# Changing a minibinder against a YciI family protein

The target is a YciI family protein from Micrococcaceae.

Target sequence: MFVVSITYTSPGELVASHRPAHVEWLKAAFARGSLDLAGSKSTKDRGLLLTTHSDRESLEAELDQDPYRIHNVATHTITEFDATMTSRRWPRPDSVQ

Starting binder sequence: SLEGMSLDELLRRMQEKAGELVRLANSSDPEERAAAYETAAEINRIRAEIRRKMSEAGLSPERRAAIRKQLEAVREFLQRQIALVRQ

Predicted starting complex, target first:
């Protein structure tokens, strides 16, 4: 699994101008099943994505289409991890639980 | 269009646009500095098409790794140039 940190690198009004296109990209990613979760830490500082891809290159190809990346108003930091344990509340209880 | 370009043509175009971005980002002309944003967006579209074509091509592991390093270096370069324009 991958965690993607979205760090805004532009003034909030410039980021906000690209938000409608970013939301459409999120919706398309959810519809394809390539995005599991999207959220933010607060109203201003960072977004987070939780996604499942076969490899980093397929994730990079997905992120290449994010309007925030295209217009250079945010950066993506990718962290890979193995989801070897989950709680029973997760939709996919085929891990250790 | 980018889709009709070969991988080598895309790499050359990316380098040419990177040179153009340096000139625009360092210009004293406000219109040229504003144009830097569009040039940077174009570079990102070229980077995306390069990555897409890499998935299609039968590249050696060495060449694939070299292009991936170049794409990352260009990404970092874009961050620096756009930061200068915004200052």
């Amino acid at each position: 699994m991958f965690v993607v940190s979205i760090t805004y690198t532009s003034p909030g009004e410039l980021v906000a101008s690209h938000r409608p296109a970013h939301v459409e990209w999120l919706k398309a990613a959810f519809a394809r099943g390539s995005l599991d979760l999207a959220g933010s830490k607060s109203t201003k500082d960072r977004g987070l994505l939780l996604t499942t891809h076969s490899d980093r290159e397929s994730l990079e190809a997905e992120l290449d289409q994010d309007p925030y990346r295209i217009h250079n108003v945010a950066t993506h930091t990718i962290t890979e991890f193995d989801a070897t344990m989950t709680s029973r509340r997760w939709p996919r209880p085929d891990s250790v639980q | 269009s980018l889709e009709g370009m070969s991988l080598d043509e895309l790499l050359r175009r990316m380098q040419e646009k990177a040179g153009e971005l340096v000139r625009l980002a360092n210009s004293s002309d406000p219109e040229e500095r504003a144009a830097a944003y569009e040039t940077a967006a174009e570079i990102n579209r070229i980077r995306a098409e390069i990555r897409r074509k890499m998935s299609e091509a039968g590249l050696s592991p060495e060449r694939r790794a070299a292009i991936r390093k170049q794409l990352e270096a260009v990404r970092e370069f874009l961050q620096r140039q756009i930061a200068l324009v915004r200052q």

All structures here are computed models of binder and target together, and all binding outcomes are predictions rather than measurements.

Mutant 1. Q79→M/I82→T is predicted to impair binding severely. In the starting binder's third helix, Q79 grazes the target's T75 and I82 rests against the target's N72. Methionine removes a polar amide, while threonine offers less nonpolar surface than isoleucine. Either could matter, but the mutant cannot be placed reliably on the target. The starting design remains the running best.

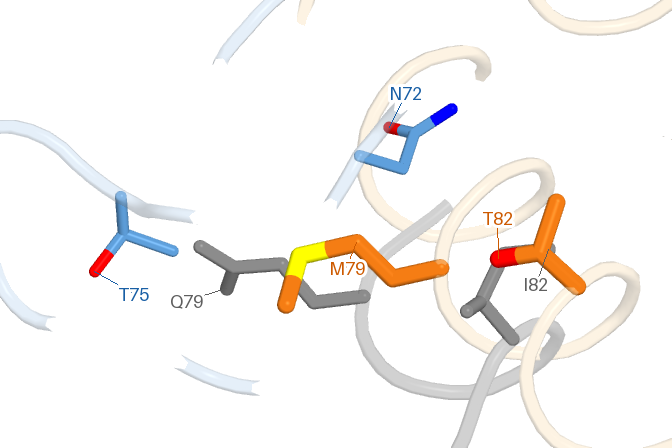
Q79→M/I82→T near target N72 and T75, with old side chains in gray, new ones in orange and target residues in blue. Dashes in these pictures mark polar contacts in a single prediction; the text counts only contacts that most of the models share.

Mutant 2. Swapping in Q70→R/Q79→E is expected to make a weaker binder. Binder position 70 makes no lasting contact as glutamine or arginine, and glutamate at 79 loses the faint touch on target T75. Such a small difference in contacts does little to explain the drop. Neither change is kept.

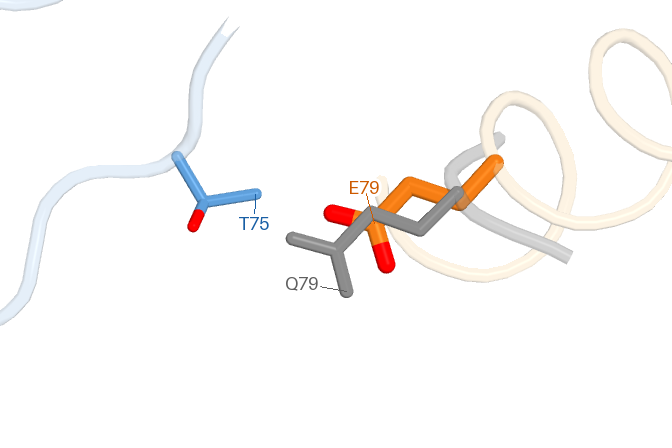
Q79→E beside target T75.

Mutant 3. For this binder, A40→Y/R45→S greatly hinders predicted binding. Both positions lie in the second helix, where A40 skims target I70 and N72, and R45 leans on I70. No dependable complex emerges. Tyrosine may crowd the interface, or serine may be too short to replace the arginine's packing, and the pair is dropped.

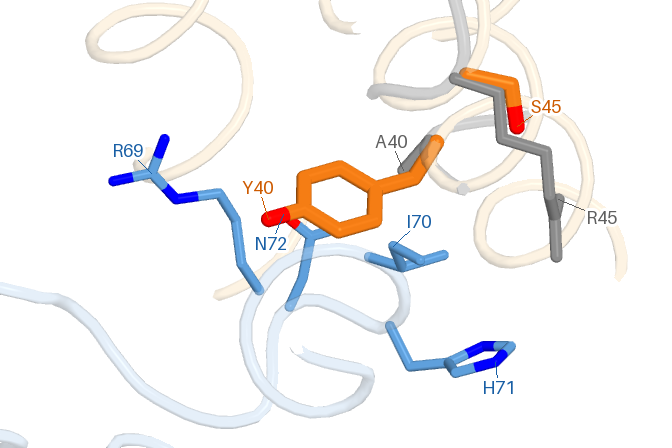
A40→Y/R45→S with target R69, I70, H71 and N72.

Mutant 4. Following A40→L/R51→E, modeled binding falls sharply. R51, in the binder's second helix, forms salt bridges with target E57 and D64 and lies against E60 and A61. Glutamate would bring negative charge to this acidic patch, a plausible reason the mutant finds no clear placement, though the bulkier residue at 40 may contribute. The starting design stays.

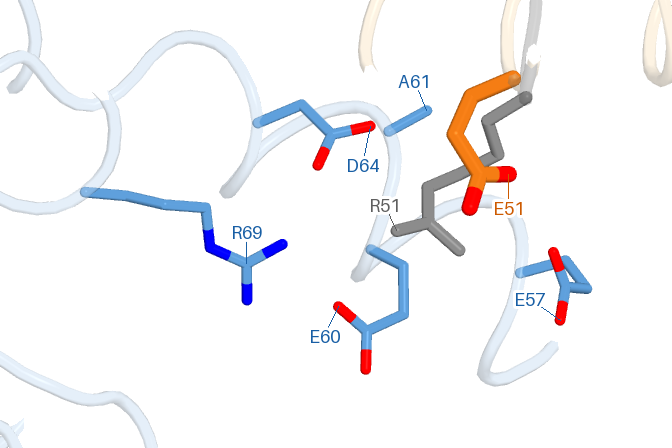
R51→E with target E57, E60, A61, D64 and R69.

Mutant 5. A41→F/A48→L is predicted to damage binding badly. These second-helix alanines sit directly against the target, A41 on I70 and A48 on D64. When a side chain as short as a methyl group already reaches its partner, there may be little room for more. The mutant's position is too uncertain to show whether either replacement collides, and both are discarded.

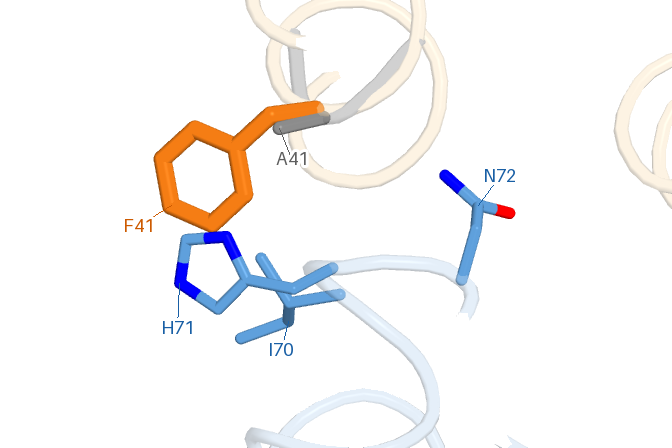
A41→F near target I70, H71 and N72.

Mutant 6. Swapping in R47→K/R51→Y leaves a far weaker binder in the model. Binder R47 sits near the target's similarly positive R69, and lysine preserves that charge. Tyrosine, however, cannot reproduce R51's salt bridges to target E57 and D64. That makes it the likelier culprit, although there is no trustworthy complex to inspect. The running best is unchanged.

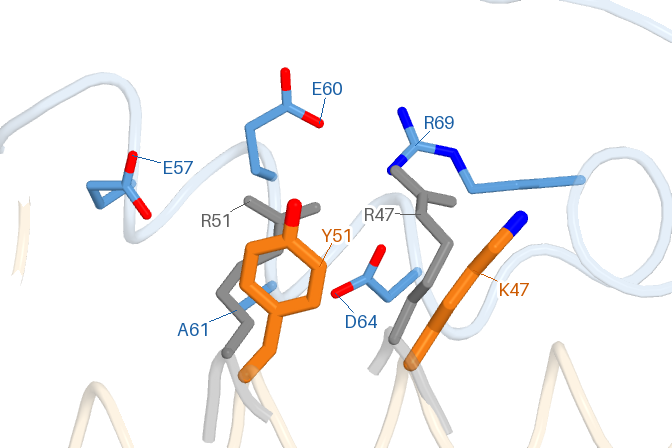
R47→K/R51→Y with target E57, E60, A61, D64 and R69.

Mutant 7. For this binder, R47→L/R86→G is a major setback to predicted binding. Leucine removes a possible repulsion from target R69, but glycine deletes the third-helix side chain that hydrogen-bonds to target S10 and the backbone of N72. Glycine also tends to loosen helices. The mutant has no convincing bound arrangement and is set aside.

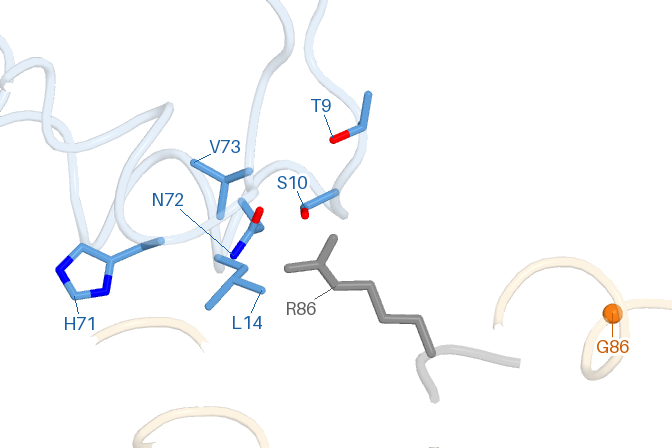
R86→G with target T9, S10, L14, H71, N72 and V73.

Mutant 8. Following A40→V/I82→V, computed binding is reduced. Both valines pack against target N72, a firmer contact than A40 had. Elsewhere, though, binder A41 leaves target I70, binder N44 loses its hydrogen bond to N72, and binder R51 comes off target A61. A local gain seems to disturb the wider fit, and neither change carries forward.

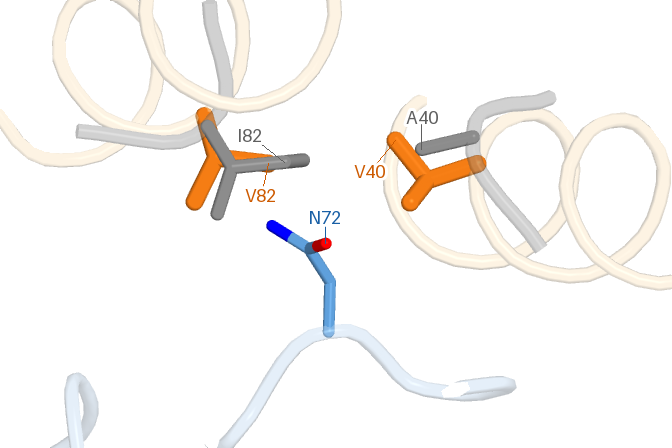
A40→V/I82→V beside target N72.

Mutant 9. F77→V is predicted to impair binding heavily. F77, in the binder's third helix, has no sustained contact with the target, so contacts do not explain why the mutant lacks a reliable placement. Perhaps the large ring supports the binder's own fold. Phenylalanine stays.

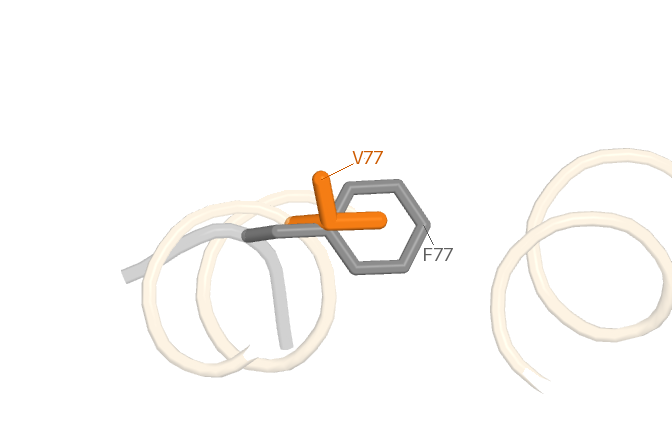
F77→V, with no target residue near enough to draw.

Mutant 10. Swapping in R45→S alone is expected to leave a much weaker binder. With the arginine that lies against target I70 shortened to serine, no well-defined complex forms in the model. The long side chain may supply packing that the starting design depends on. This change, again rejected, is damaging by itself, so mutant 3 says little about tyrosine at 40.

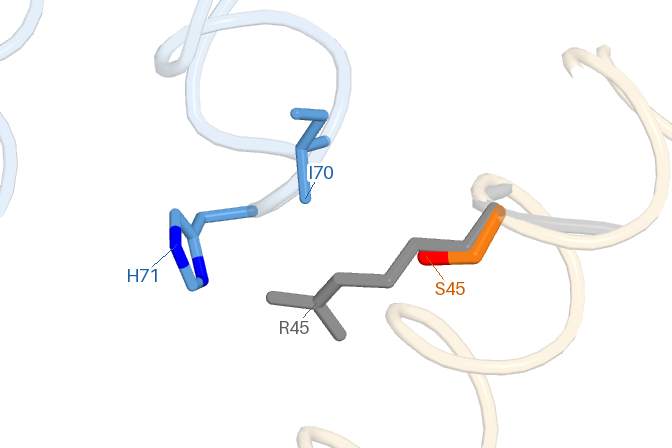
R45→S near target I70 and H71.

Mutant 11. For this binder, N44→T/R86→T strongly hinders modeled binding. N44, in the second helix, hydrogen-bonds to target N72 and the backbone of R69 and I70, while binder R86 reaches target S10 and N72. Short, branched threonines probably cannot reproduce that geometry. The mutant's placement is unresolved, the two effects cannot be separated, and neither change is kept.

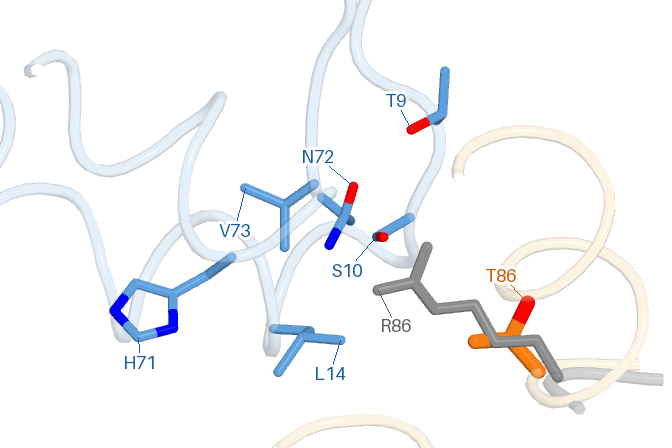
R86→T with target T9, S10, L14, H71, N72 and V73.

Mutant 12. Following L78→V/R86→E, predicted binding is enhanced. Position 78, in the binder's third helix, only brushes target N72 before and after. E86 gives up the arginine's bond to the N72 backbone, but keeps a hydrogen bond to target S10 and now packs against it too. Binder Y37 also gains contact with target L14, suggesting a better seat along this edge. Neither change can take sole credit, and both enter the running best.

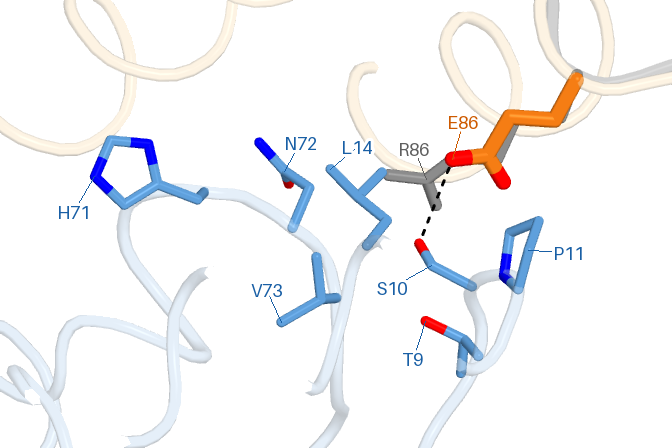
R86→E with target T9, S10, P11, L14, H71, N72 and V73.

Mutant 13. A40→R/E86→D is predicted to weaken binding drastically. Aspartate retains E86's charge but is one carbon shorter, so it may fall short of target S10. Arginine adds bulk and charge where alanine only just meets target I70 and N72. With no reliable complex, both explanations remain open, and mutant 12 remains the running best.

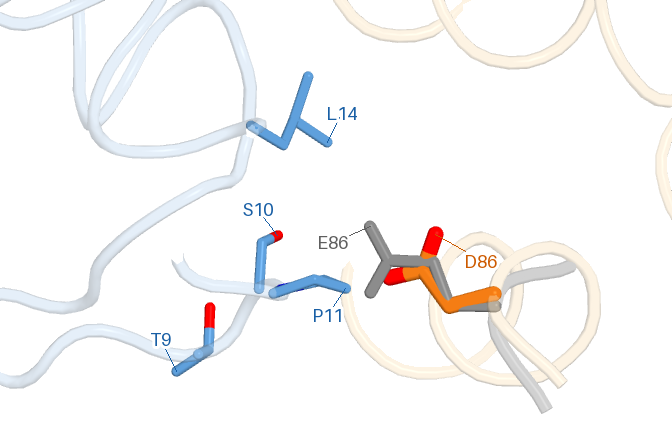
E86→D near target T9, S10, P11 and L14.

Mutant 14. Swapping in A41→P is expected to make a stronger binder. Proline keeps alanine's contact with target I70 and adds H71. Binder Q79 gains hydrogen bonds to target T9 and the N72 backbone, and binder R47 forms a salt bridge with target D64, although binder R45 leaves I70. Proline often disrupts helices, but here its compact ring appears to settle the interface. It joins the running best.

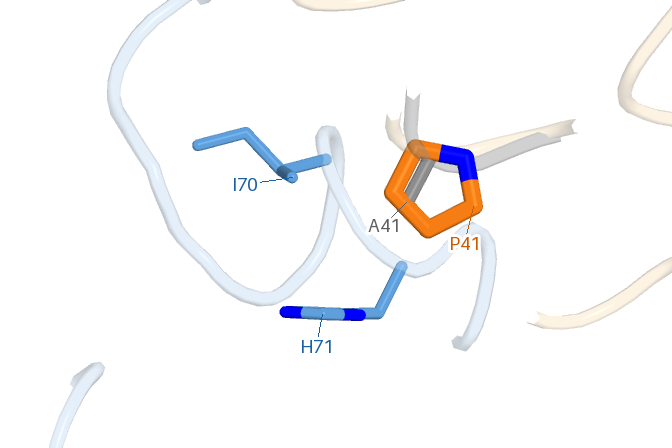
A41→P beside target I70 and H71.

Mutant 15. For this binder, E86→R severely hinders predicted binding. Glutamate hydrogen-bonds to target S10 and nestles against S10 and P11, whereas restoring arginine leaves no dependable placement. Arginine made hydrogen bonds here in the starting design, so the preference probably depends on context: with V78 and P41 in the binder, it may no longer fit. E86 stays.

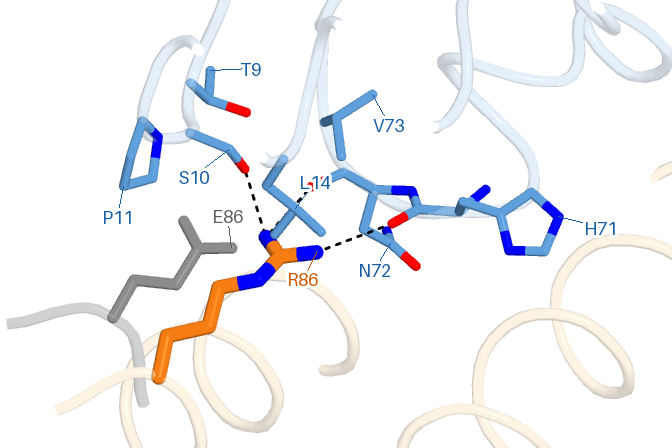
E86→R with target T9, S10, P11, L14, H71, N72 and V73.

Mutant 16. Following Q79→L/E86→F, computed binding drops steeply. In the running best, Q79 hydrogen-bonds to target T9 and N72 and rests on T75, while E86 bonds to target S10. Neither new side chain can make those hydrogen bonds, which may be why the model settles on no clear complex. Both changes are dropped.

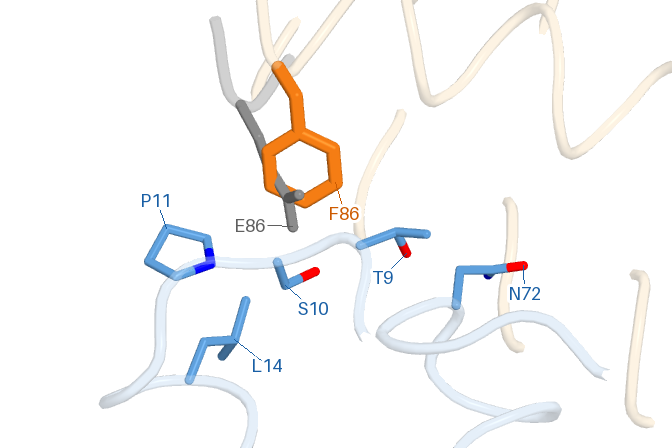
E86→F with target T9, S10, P11, L14 and N72.

Mutant 17. R52→Q/S55→M is predicted to improve binding. Neither original second-helix residue touches the target consistently. Now M55 lies against target E57 and A61, Q52 grazes A61, and binder M54 also meets E57. Methionine's flexible, nonpolar chain plausibly extends the interface along the target's helix, though its effect is not isolated from that of Q52. Both changes join the running best.

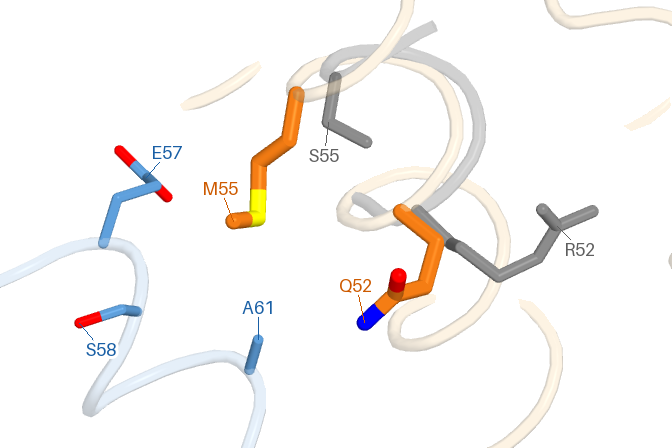
R52→Q/S55→M near target E57, S58 and A61.

Mutant 18. Swapping in P41→V leaves a weaker binder in the model. Valine still meets target I70 and H71, and binder M55 even gains contact with target S58, but binder Y37 loses target L14. Proline's advantage may therefore lie in how it shapes the helix around it, beyond what its side chain touches. P41 is retained.

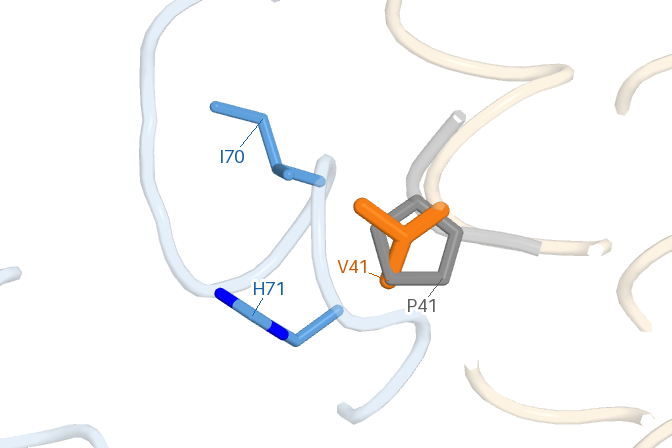
P41→V beside target I70 and H71.

Mutant 19. For this binder, Q79→L/E86→L greatly hinders predicted binding. Both leucines reach the target, L79 at N72 and T75 and L86 at S10 and P11, but the hydrogen bonds from both positions vanish. Binder R45 regains target I70, while binder Y37, M54 and I82 lose their packing. Nonpolar contact seems a poor substitute for polar bonds to these loops, and the pair is rejected.

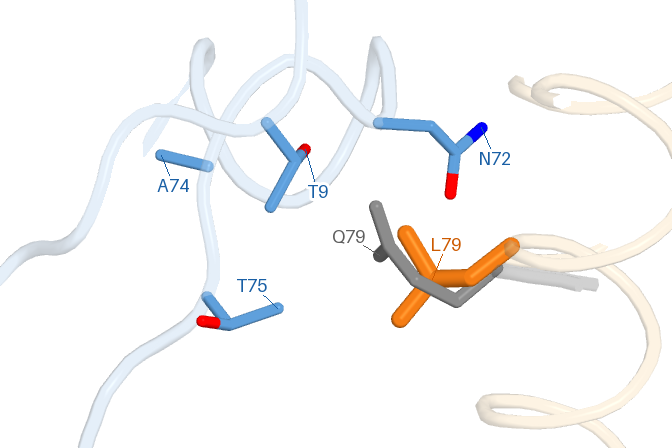
Q79→L with target T9, N72, A74 and T75.

The best design overall is mutant 17, which carries A41→P/R52→Q/S55→M/L78→V/R86→E. It is predicted to bind far better than the starting design, and its interface is modeled with confidence.

Final binder sequence: SLEGMSLDELLRRMQEKAGELVRLANSSDPEERAAAYETAPEINRIRAEIRQKMMEAGLSPERRAAIRKQLEAVREFVQRQIALVEQ

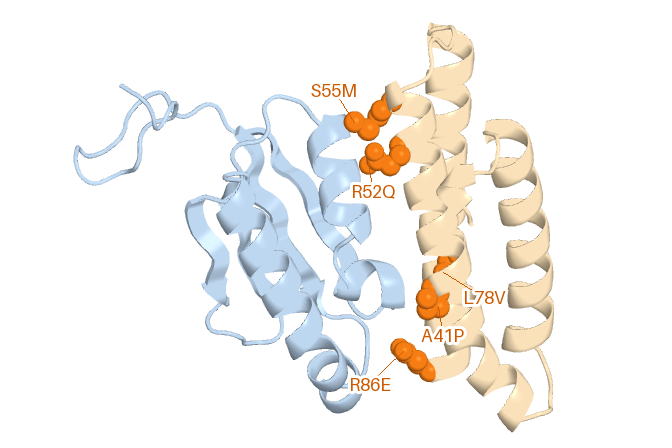
The final complex, with the target in pale blue, the binder in pale orange and side chains that differ from the start as orange spheres.

The predictions favor a binder that meets the target's acidic helix with positive charge and close packing. Binder R51 forms salt bridges with target E57, E60 and D64, and binder R68 also pairs with E57. Around them, the binder's small A48 fits against D64, and its methionines at 54 and 55 cover E57, with M55 reaching A61 as well.

Near target I70 and H71, the favored residue at binder position 41 is proline, ahead of alanine and valine. Beside it, the amide of binder N44 bonds to the target's backbone and N72. The target's loops appear to want polar partners of the right length: glutamine at binder position 79 for T9 and N72, and, in this background, glutamate at 86 for S10. Binder Y37 and I82 add packing against target L14 and N72, respectively.

The predictions argue against removing the positive charge at binder position 51, adding bulk at 40 or 48, placing a large ring at 41, or making 79 and 86 nonpolar, although these lessons all come from paired changes. They also urge care with residues that look dispensable: R45→S and F77→V each sharply reduce the starting design's predicted binding, even though F77 makes no lasting contact with the target.